How does a small helical protein hold on to a surface that is oily in some places and charged in others? On the ChrR Cupin-like domain-containing protein from Gammaproteobacteria, the site in question mixed aromatic and aliphatic side chains with lysines and glutamates, spread over several strands and a short helix.

Target sequence: MKFEVIEQALAQWQAVPSERDISLTVFKDSLDSATRTGIRTRLVRFHPGGGTREIYTHDYHEEVYLIEGDQTEVAAPGRAAKTYGPGDYFFRAANTEHGPFHSERGCLLFEVHYY

Starting 71-residue minibinder: NEEIQQLYQQNRESFQEIVESSEERHERMRNEPGFDREAAGAAFHAQNRRLRNIIRQGGAAVEAQEAAEQQ

A model of the two together, with the target as the first chain:
Amino acid sequence: MKFEVIEQALAQWQAVPSERDISLTVFKDSLDSATRTGIRTRLVRFHPGGGTREIYTHDYHEEVYLIEGDQTEVAAPGRAAKTYGPGDYFFRAANTEHGPFHSERGCLLFEVHYY
Amino acid sequence: NEEIQQLYQQNRESFQEIVESSEERHERMRNEPGFDREAAGAAFHAQNRRLRNIIRQGGAAVEAQEAAEQQ
Repeated sequence: MKFEVIEQALAQWQAVPSERDISLTVFKDSLDSATRTGIRTRLVRFHPGGGTREIYTHDYHEEVYLIEGDQTEVAAPGRAAKTYGPGDYFFRAANTEHGPFHSERGCLLFEVHYY
Repeated sequence: NEEIQQLYQQNRESFQEIVESSEERHERMRNEPGFDREAAGAAFHAQNRRLRNIIRQGGAAVEAQEAAEQQ
């Protein structure tokens, strides 16, 4: 089964040039760091072999649902590697270090950000 | 290829519904001190499971249409 049907239906993917083979499409972005208000919703596509490059933090909360594929958070000091699969949901509180992430087969994520 | 266009429309509508419900949930978390985010997560998971099923049905329909067009 091809899950590109959802990508064809959306049509507006943008590459993330700072990362390896990651694209996203934003449904809503009203985040405002000055007022600490708003919400962002987006899809994130890791293409096969794609990944993020660094350990990151951010000052907003993040909820993630893994729609298709797999994603591995690489081990870091004090944190064992962890692999997520389809249907997994996780919440990442603001100011929590996370990543880097890698996906050998690619994955599709739905993300919600808020303060 | 009317069926494929309907599947595209269905996918867009499903994503719009999830975005809208995420906004509503976010508003409740901010405005209701006793709001239980984990309990509300079941609805979020159910919506995403429905979306996943629509994606899988769409992929199967596209494969069937492509096979029919090669006859």

Each candidate was made from the running best and ranked against it. Plausible as they may look, the structures and binding effects were all computed, and none was measured.

## Candidate 1: Ser22, Glu23 and Arg30

In the binder's first helix, Ser22 went to Ile, Glu23 to Gln and Arg30 to Asn. Glu23 had touched the target's Ile39 and formed a salt bridge with its Lys28, while the other two only grazed the surface.

The triple change was predicted to hurt binding. No reliable pose emerged, so the lost charge pair was only one possible cause.

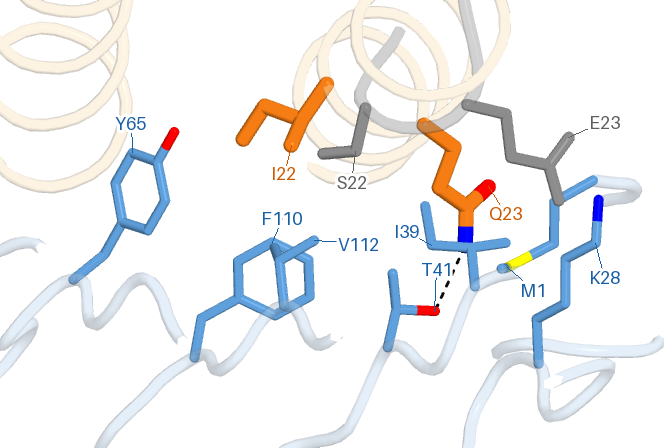
Glu23 to Gln and Ser22 to Ile, with old side chains gray, new ones orange, and target residues including Lys28 and Ile39 blue. Only one of the repeated predictions is pictured each time, with dashes for its possible hydrogen bonds; the description keeps to bonds found in a majority of the models.

## Candidate 2: Phe15

Binder Phe15 to Leu shrank a first-helix side chain that lay against the target's Ile6, Phe27, Leu43 and Phe110.

The sequence containing Leu15 was predicted to bind more loosely. It could not be placed with confidence; in this background, leucine may have supplied too little nonpolar contact.

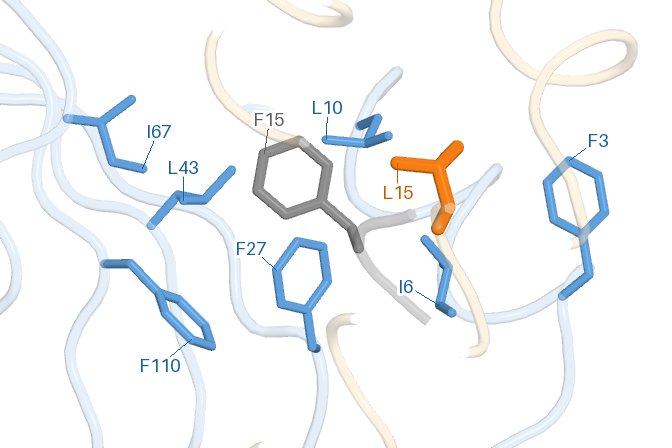
Phe15 to Leu among target Ile6, Phe27, Leu43 and Phe110.

## Candidate 3: Asn11, Phe15 and Gly41

Here Phe15 to Leu came with Asn11 to Ile and, in the binder's second helix, Gly41 to Arg. Phe15 sat in its nonpolar cluster, Asn11 skimmed the target's Val5, Ile6 and Ala9, and Gly41 had no lasting contact.

Applied together, these mutations yielded a far tighter predicted binder, the new running best. Ile11 settled against the residues asparagine had skimmed, Leu15 met target Leu10, Phe27 and Leu43, and Arg41 lay against target Tyr89. Since Leu15 alone had done worse, one or both companions probably supplied the gain.

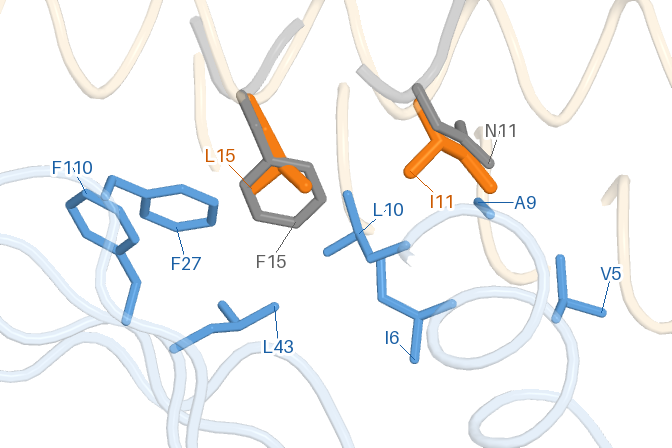
Phe15 to Leu and Asn11 to Ile near target Val5, Ala9, Phe27 and Leu43.

## Candidate 4: Val19

Binder Val19 to His altered a first-helix contact with the target's Phe27 and Phe110.

The change was predicted to be neutral. Histidine touched target Phe27 and Lys28 and hydrogen-bonded to Thr41, but the Phe110 contact went, as did a hydrogen bond from binder His26. Gains and losses may have cancelled, and valine stayed.

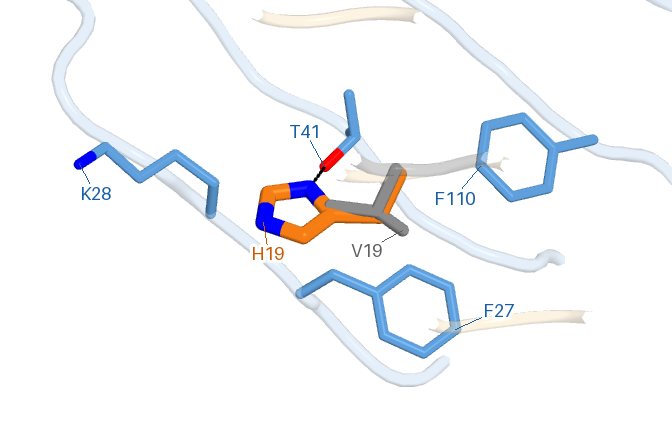
Val19 to His beside target Phe27, Lys28, Thr41 and Phe110.

## Candidate 5: His45

Binder His45 to Ile replaced a second-helix residue resting on the target's Tyr65 and Tyr89.

The sequence containing Ile45 was predicted to bind more tightly and became the running best. Isoleucine kept only Tyr89, whose ring may prefer a nonpolar neighbor. Elsewhere, binder Arg52 gained a hydrogen bond to the target's Ile67 backbone and a salt bridge to Glu68, while binder Arg25 lost its bridge to target Glu63.

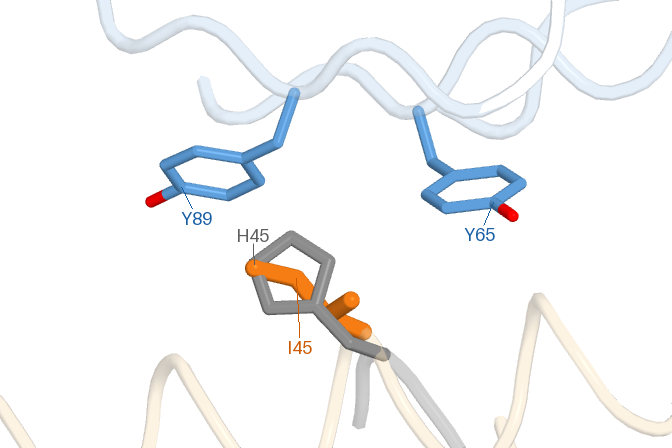
His45 to Ile beside target Tyr65 and Tyr89.

## Candidate 6: Leu15, Ile18 and Arg52

This binder combined Leu15 to Phe, Ile18 to Tyr and Arg52 to His. On the target, Leu15 had touched Leu10, Phe27, Leu43 and Phe110, Ile18 had touched Phe110, and Arg52 had engaged Ile67 and Glu68.

The combination yielded a looser binder in the prediction. Both new first-helix rings reached target Ile67, and His52 kept the backbone hydrogen bond without the salt bridge. Crowding was a possible cause, though no mutation was isolated.

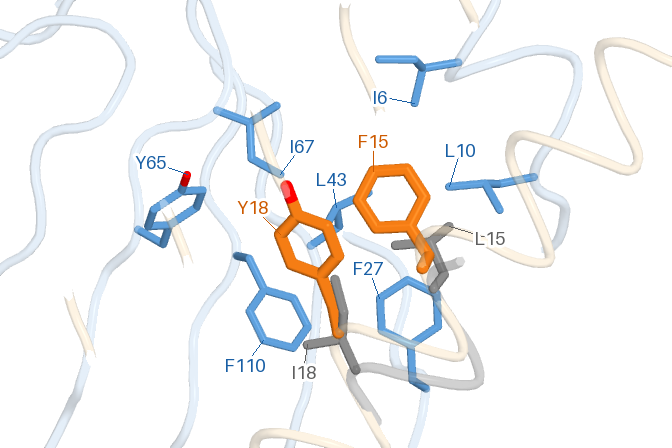
Leu15 to Phe and Ile18 to Tyr near target Phe27, Ile67 and Phe110.

## Candidate 7: Leu7

Binder Leu7 to Glu put a charge early in the first helix, where leucine had touched the target's Val5.

The change was computed to be neutral and was not kept. Glutamate made no steady contact, suggesting that leucine's had contributed little.

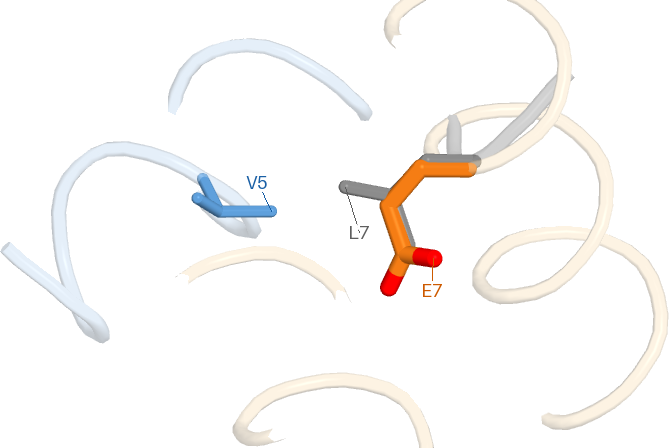
Leu7 to Glu near target Val5.

## Candidate 8: Leu15, His26 and Ile45

Binder Leu15 went to Tyr, His26 to Met and Ile45 to Phe. Leu15 had occupied the nonpolar cluster and Ile45 had met target Tyr89. His26 had lain against target Ile39 and Tyr114 and hydrogen-bonded to the Gly38 and Tyr115 backbones.

This sequence was predicted to bind far more loosely, with no dependable pose. A buried hydroxyl, lost hydrogen bonds or added bulk could each have contributed.

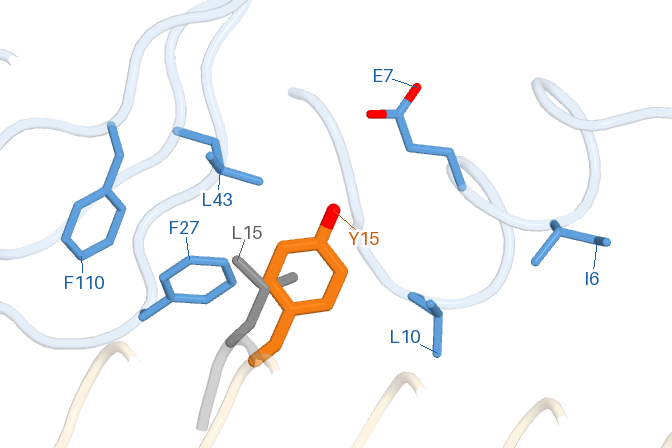
Leu15 to Tyr among target Leu10, Phe27, Leu43 and Phe110.

## Candidate 9: Ile18, Phe44 and Arg56

Binder Ile18 to Tyr accompanied two second-helix mutations, Phe44 to Arg and Arg56 to Ile. On the target, Ile18 had touched Phe110, Phe44 had spanned Tyr65, Tyr89, Phe110 and Val112, and Arg56 had paired with Glu68 beside Lys2.

The set yielded a far looser predicted binder. Tyr18 still touched Phe110 and Ile56 still touched Lys2, but the salt bridge went, and Arg44 held only Tyr65, adding a hydrogen bond. Putting a charge on that aromatic patch was a likely, though unisolated, cause.

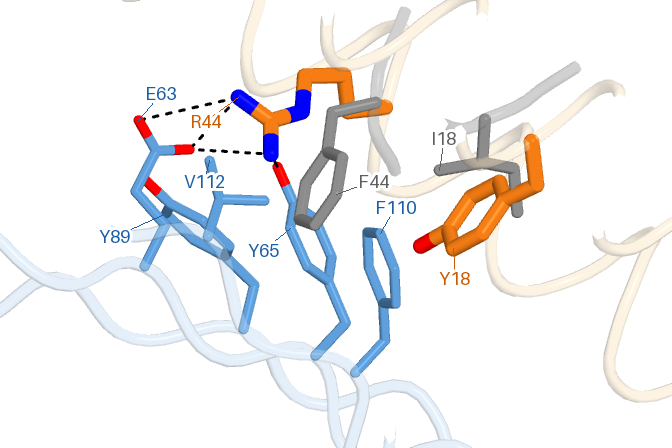
Phe44 to Arg and Ile18 to Tyr near target Tyr65, Tyr89, Phe110 and Val112.

## Candidate 10: Tyr8, Met29 and Leu51

The binder took Tyr8 to Val, Met29 to Glu and Leu51 to Tyr. Tyr8 had covered the target helix at Val5, Gln8 and Ala9, Met29 had met target Tyr114, and Leu51 had brushed target Ile67.

These changes were predicted to hurt binding severely. Without a trustworthy pose, the contacts could not explain why.

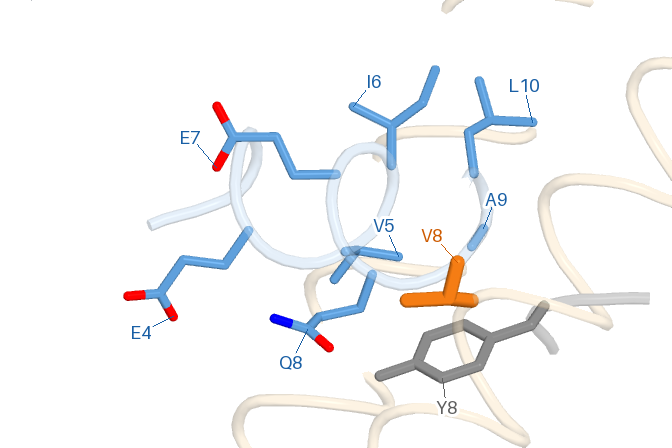
Tyr8 to Val, laid onto the earlier design's pose, near target Val5, Gln8 and Ala9.

## Candidate 11: Arg52

Binder Arg52 to Val removed the side chain that hydrogen-bonded to the target's Ile67 backbone and paired with Glu68.

The sequence containing Val52 bound with about the same predicted tightness, so arginine stayed. Valine simply rested on Ile67, suggesting that those polar links brought little net benefit.

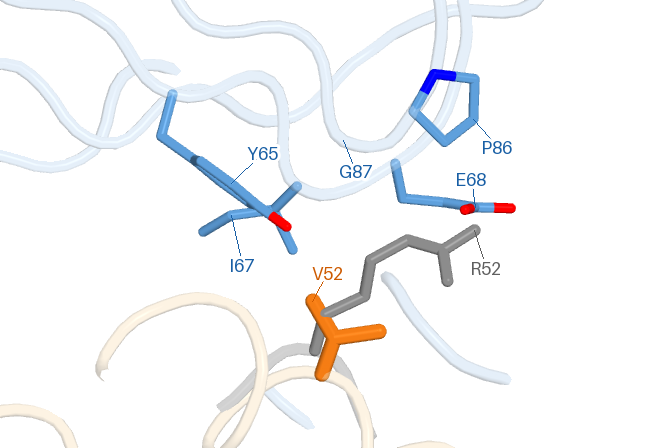
Arg52 to Val near target Ile67 and Glu68.

## Candidate 12: Ile45

Binder Ile45 to Val trimmed one carbon from a side chain touching the target's Tyr89.

This yielded a binder predicted to match the running best, which kept isoleucine. Valine still reached Tyr89, so either branched nonpolar residue apparently sufficed.

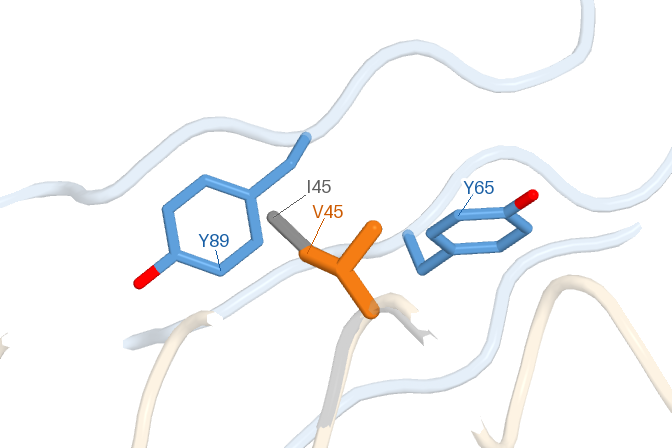
Ile45 to Val beside target Tyr65 and Tyr89.

## Candidate 13: Val19 again

Binder Val19 to Ser put a hydroxyl where valine had touched the target's Phe27.

The change was neutral for modelled binding and was set aside. Serine kept Phe27 and hydrogen-bonded to target Thr41, while contacts shifted elsewhere. As with histidine, the new bond may only have repaid the cost of shedding water.

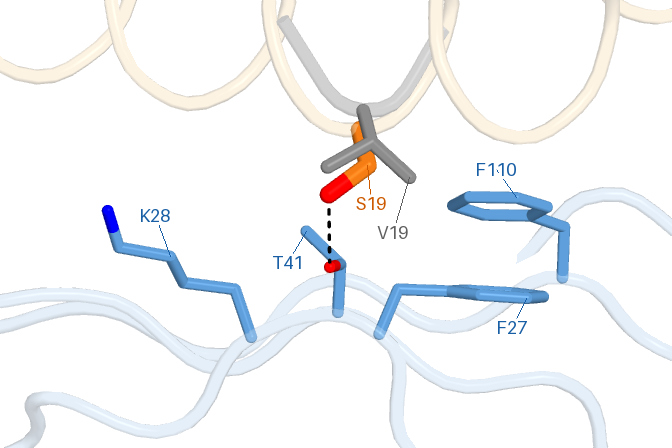
Val19 to Ser beside target Phe27 and Thr41.

## Candidate 14: Glu3

Glu3 to Gln removed a charge near the binder's N terminus, at a position without stable target contacts.

The sequence containing Gln3 showed essentially unchanged predicted binding and was not adopted. Glutamine also stayed clear of the target, which probably explained the tie.

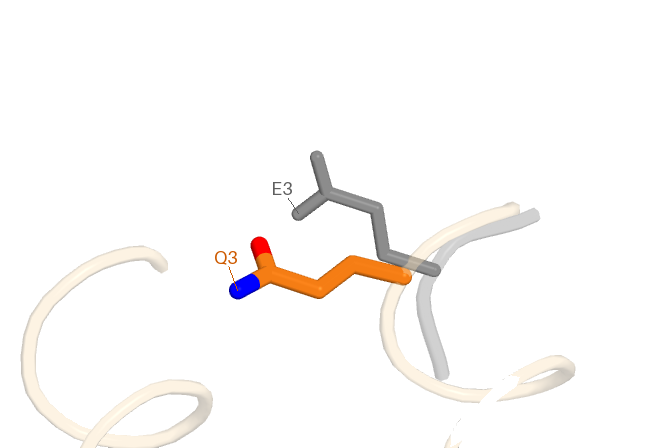
Glu3 to Gln, with no target residue close enough to draw.

## Candidate 15: Gly59

Binder Gly59 to His added a side chain late in the second helix, where glycine had scarcely reached the target's Val5.

The mutation yielded a tighter predicted binder and was carried forward. His59 lay against target Lys2 and Val5 and hydrogen-bonded to the Lys2 backbone and to Glu68. It probably filled unused space, and replacing glycine may also have steadied the helix.

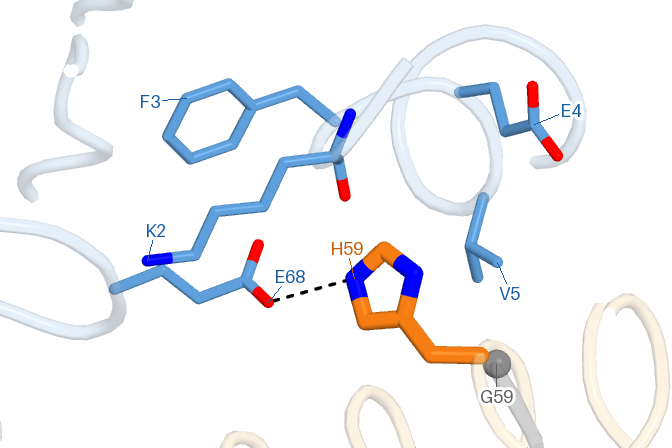
Gly59 to His near target Lys2, Val5 and Glu68.

## Candidate 16: Leu15, Glu23 and Val62

Binder Leu15 went to Phe, Glu23 to Asp and Val62 to Lys. Leu15 had sat in its usual cluster, Glu23 had touched target Lys28, and Val62 had grazed target Val5.

The combined change was predicted to hurt binding. Yet Phe15 added target Ile6 and Ile67, while Asp23 and Lys62 formed salt bridges with target Lys28 and Glu4. Binder Ile55 lost touch with target Glu68, but the contacts offered no clear explanation.

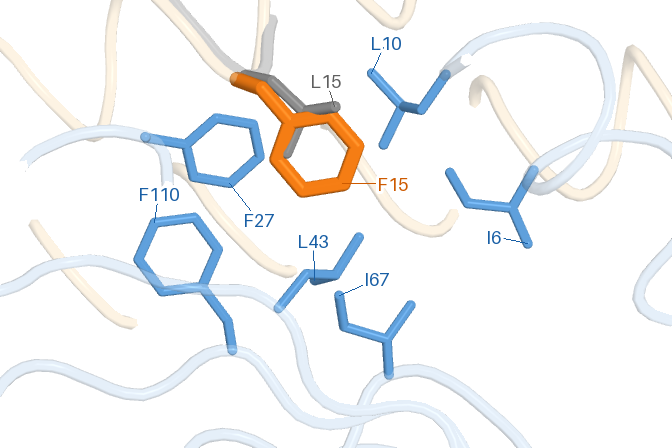
Leu15 to Phe among target Ile6, Phe27, Leu43, Ile67 and Phe110.

## What the predictions favored

Candidate 15 was the overall best, ranking far above the start. It carried Asn11 to Ile, Phe15 to Leu, Gly41 to Arg, His45 to Ile and Gly59 to His.

Final sequence: NEEIQQLYQQIRESLQEIVESSEERHERMRNEPGFDREAARAAFIAQNRRLRNIIRQGHAAVEAQEAAEQQ

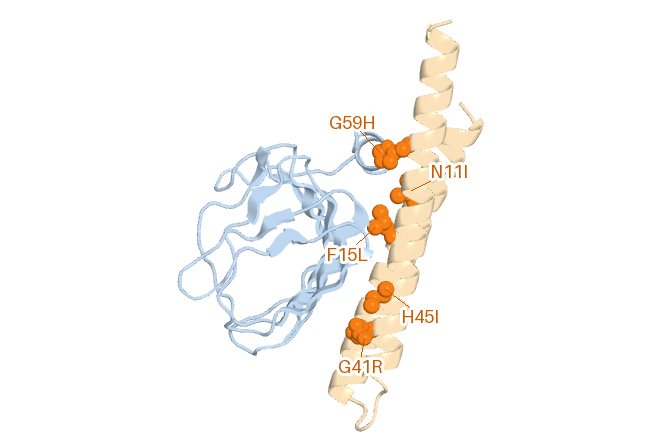
The final complex, with the target pale blue, the binder pale orange and side chains that differ from the start as orange spheres.

The predictions favored a nonpolar center, with binder Leu15, Ile18 and Phe44 covering the strands around target Phe27, Phe110 and Tyr89, and Ile or Val at binder position 45. Leucine at 15 depended on context, losing alone but winning alongside Ile11 and Arg41. Binder Tyr8 and Ile11 covered the target's helix, while His26 and His59 hydrogen-bonded to its backbone at the edges.

Binder positions 3, 7, 19 and 52 tolerated the single mutations tried, and extra hydrogen bonds or salt bridges did not reliably improve predicted binding. The warnings came from combined mutations and so remained tentative: the predictions disfavored arginine at 44, tyrosine at 18, aromatic rings at 15 once Ile11 and Arg41 were present, and sets that removed Tyr8 or His26.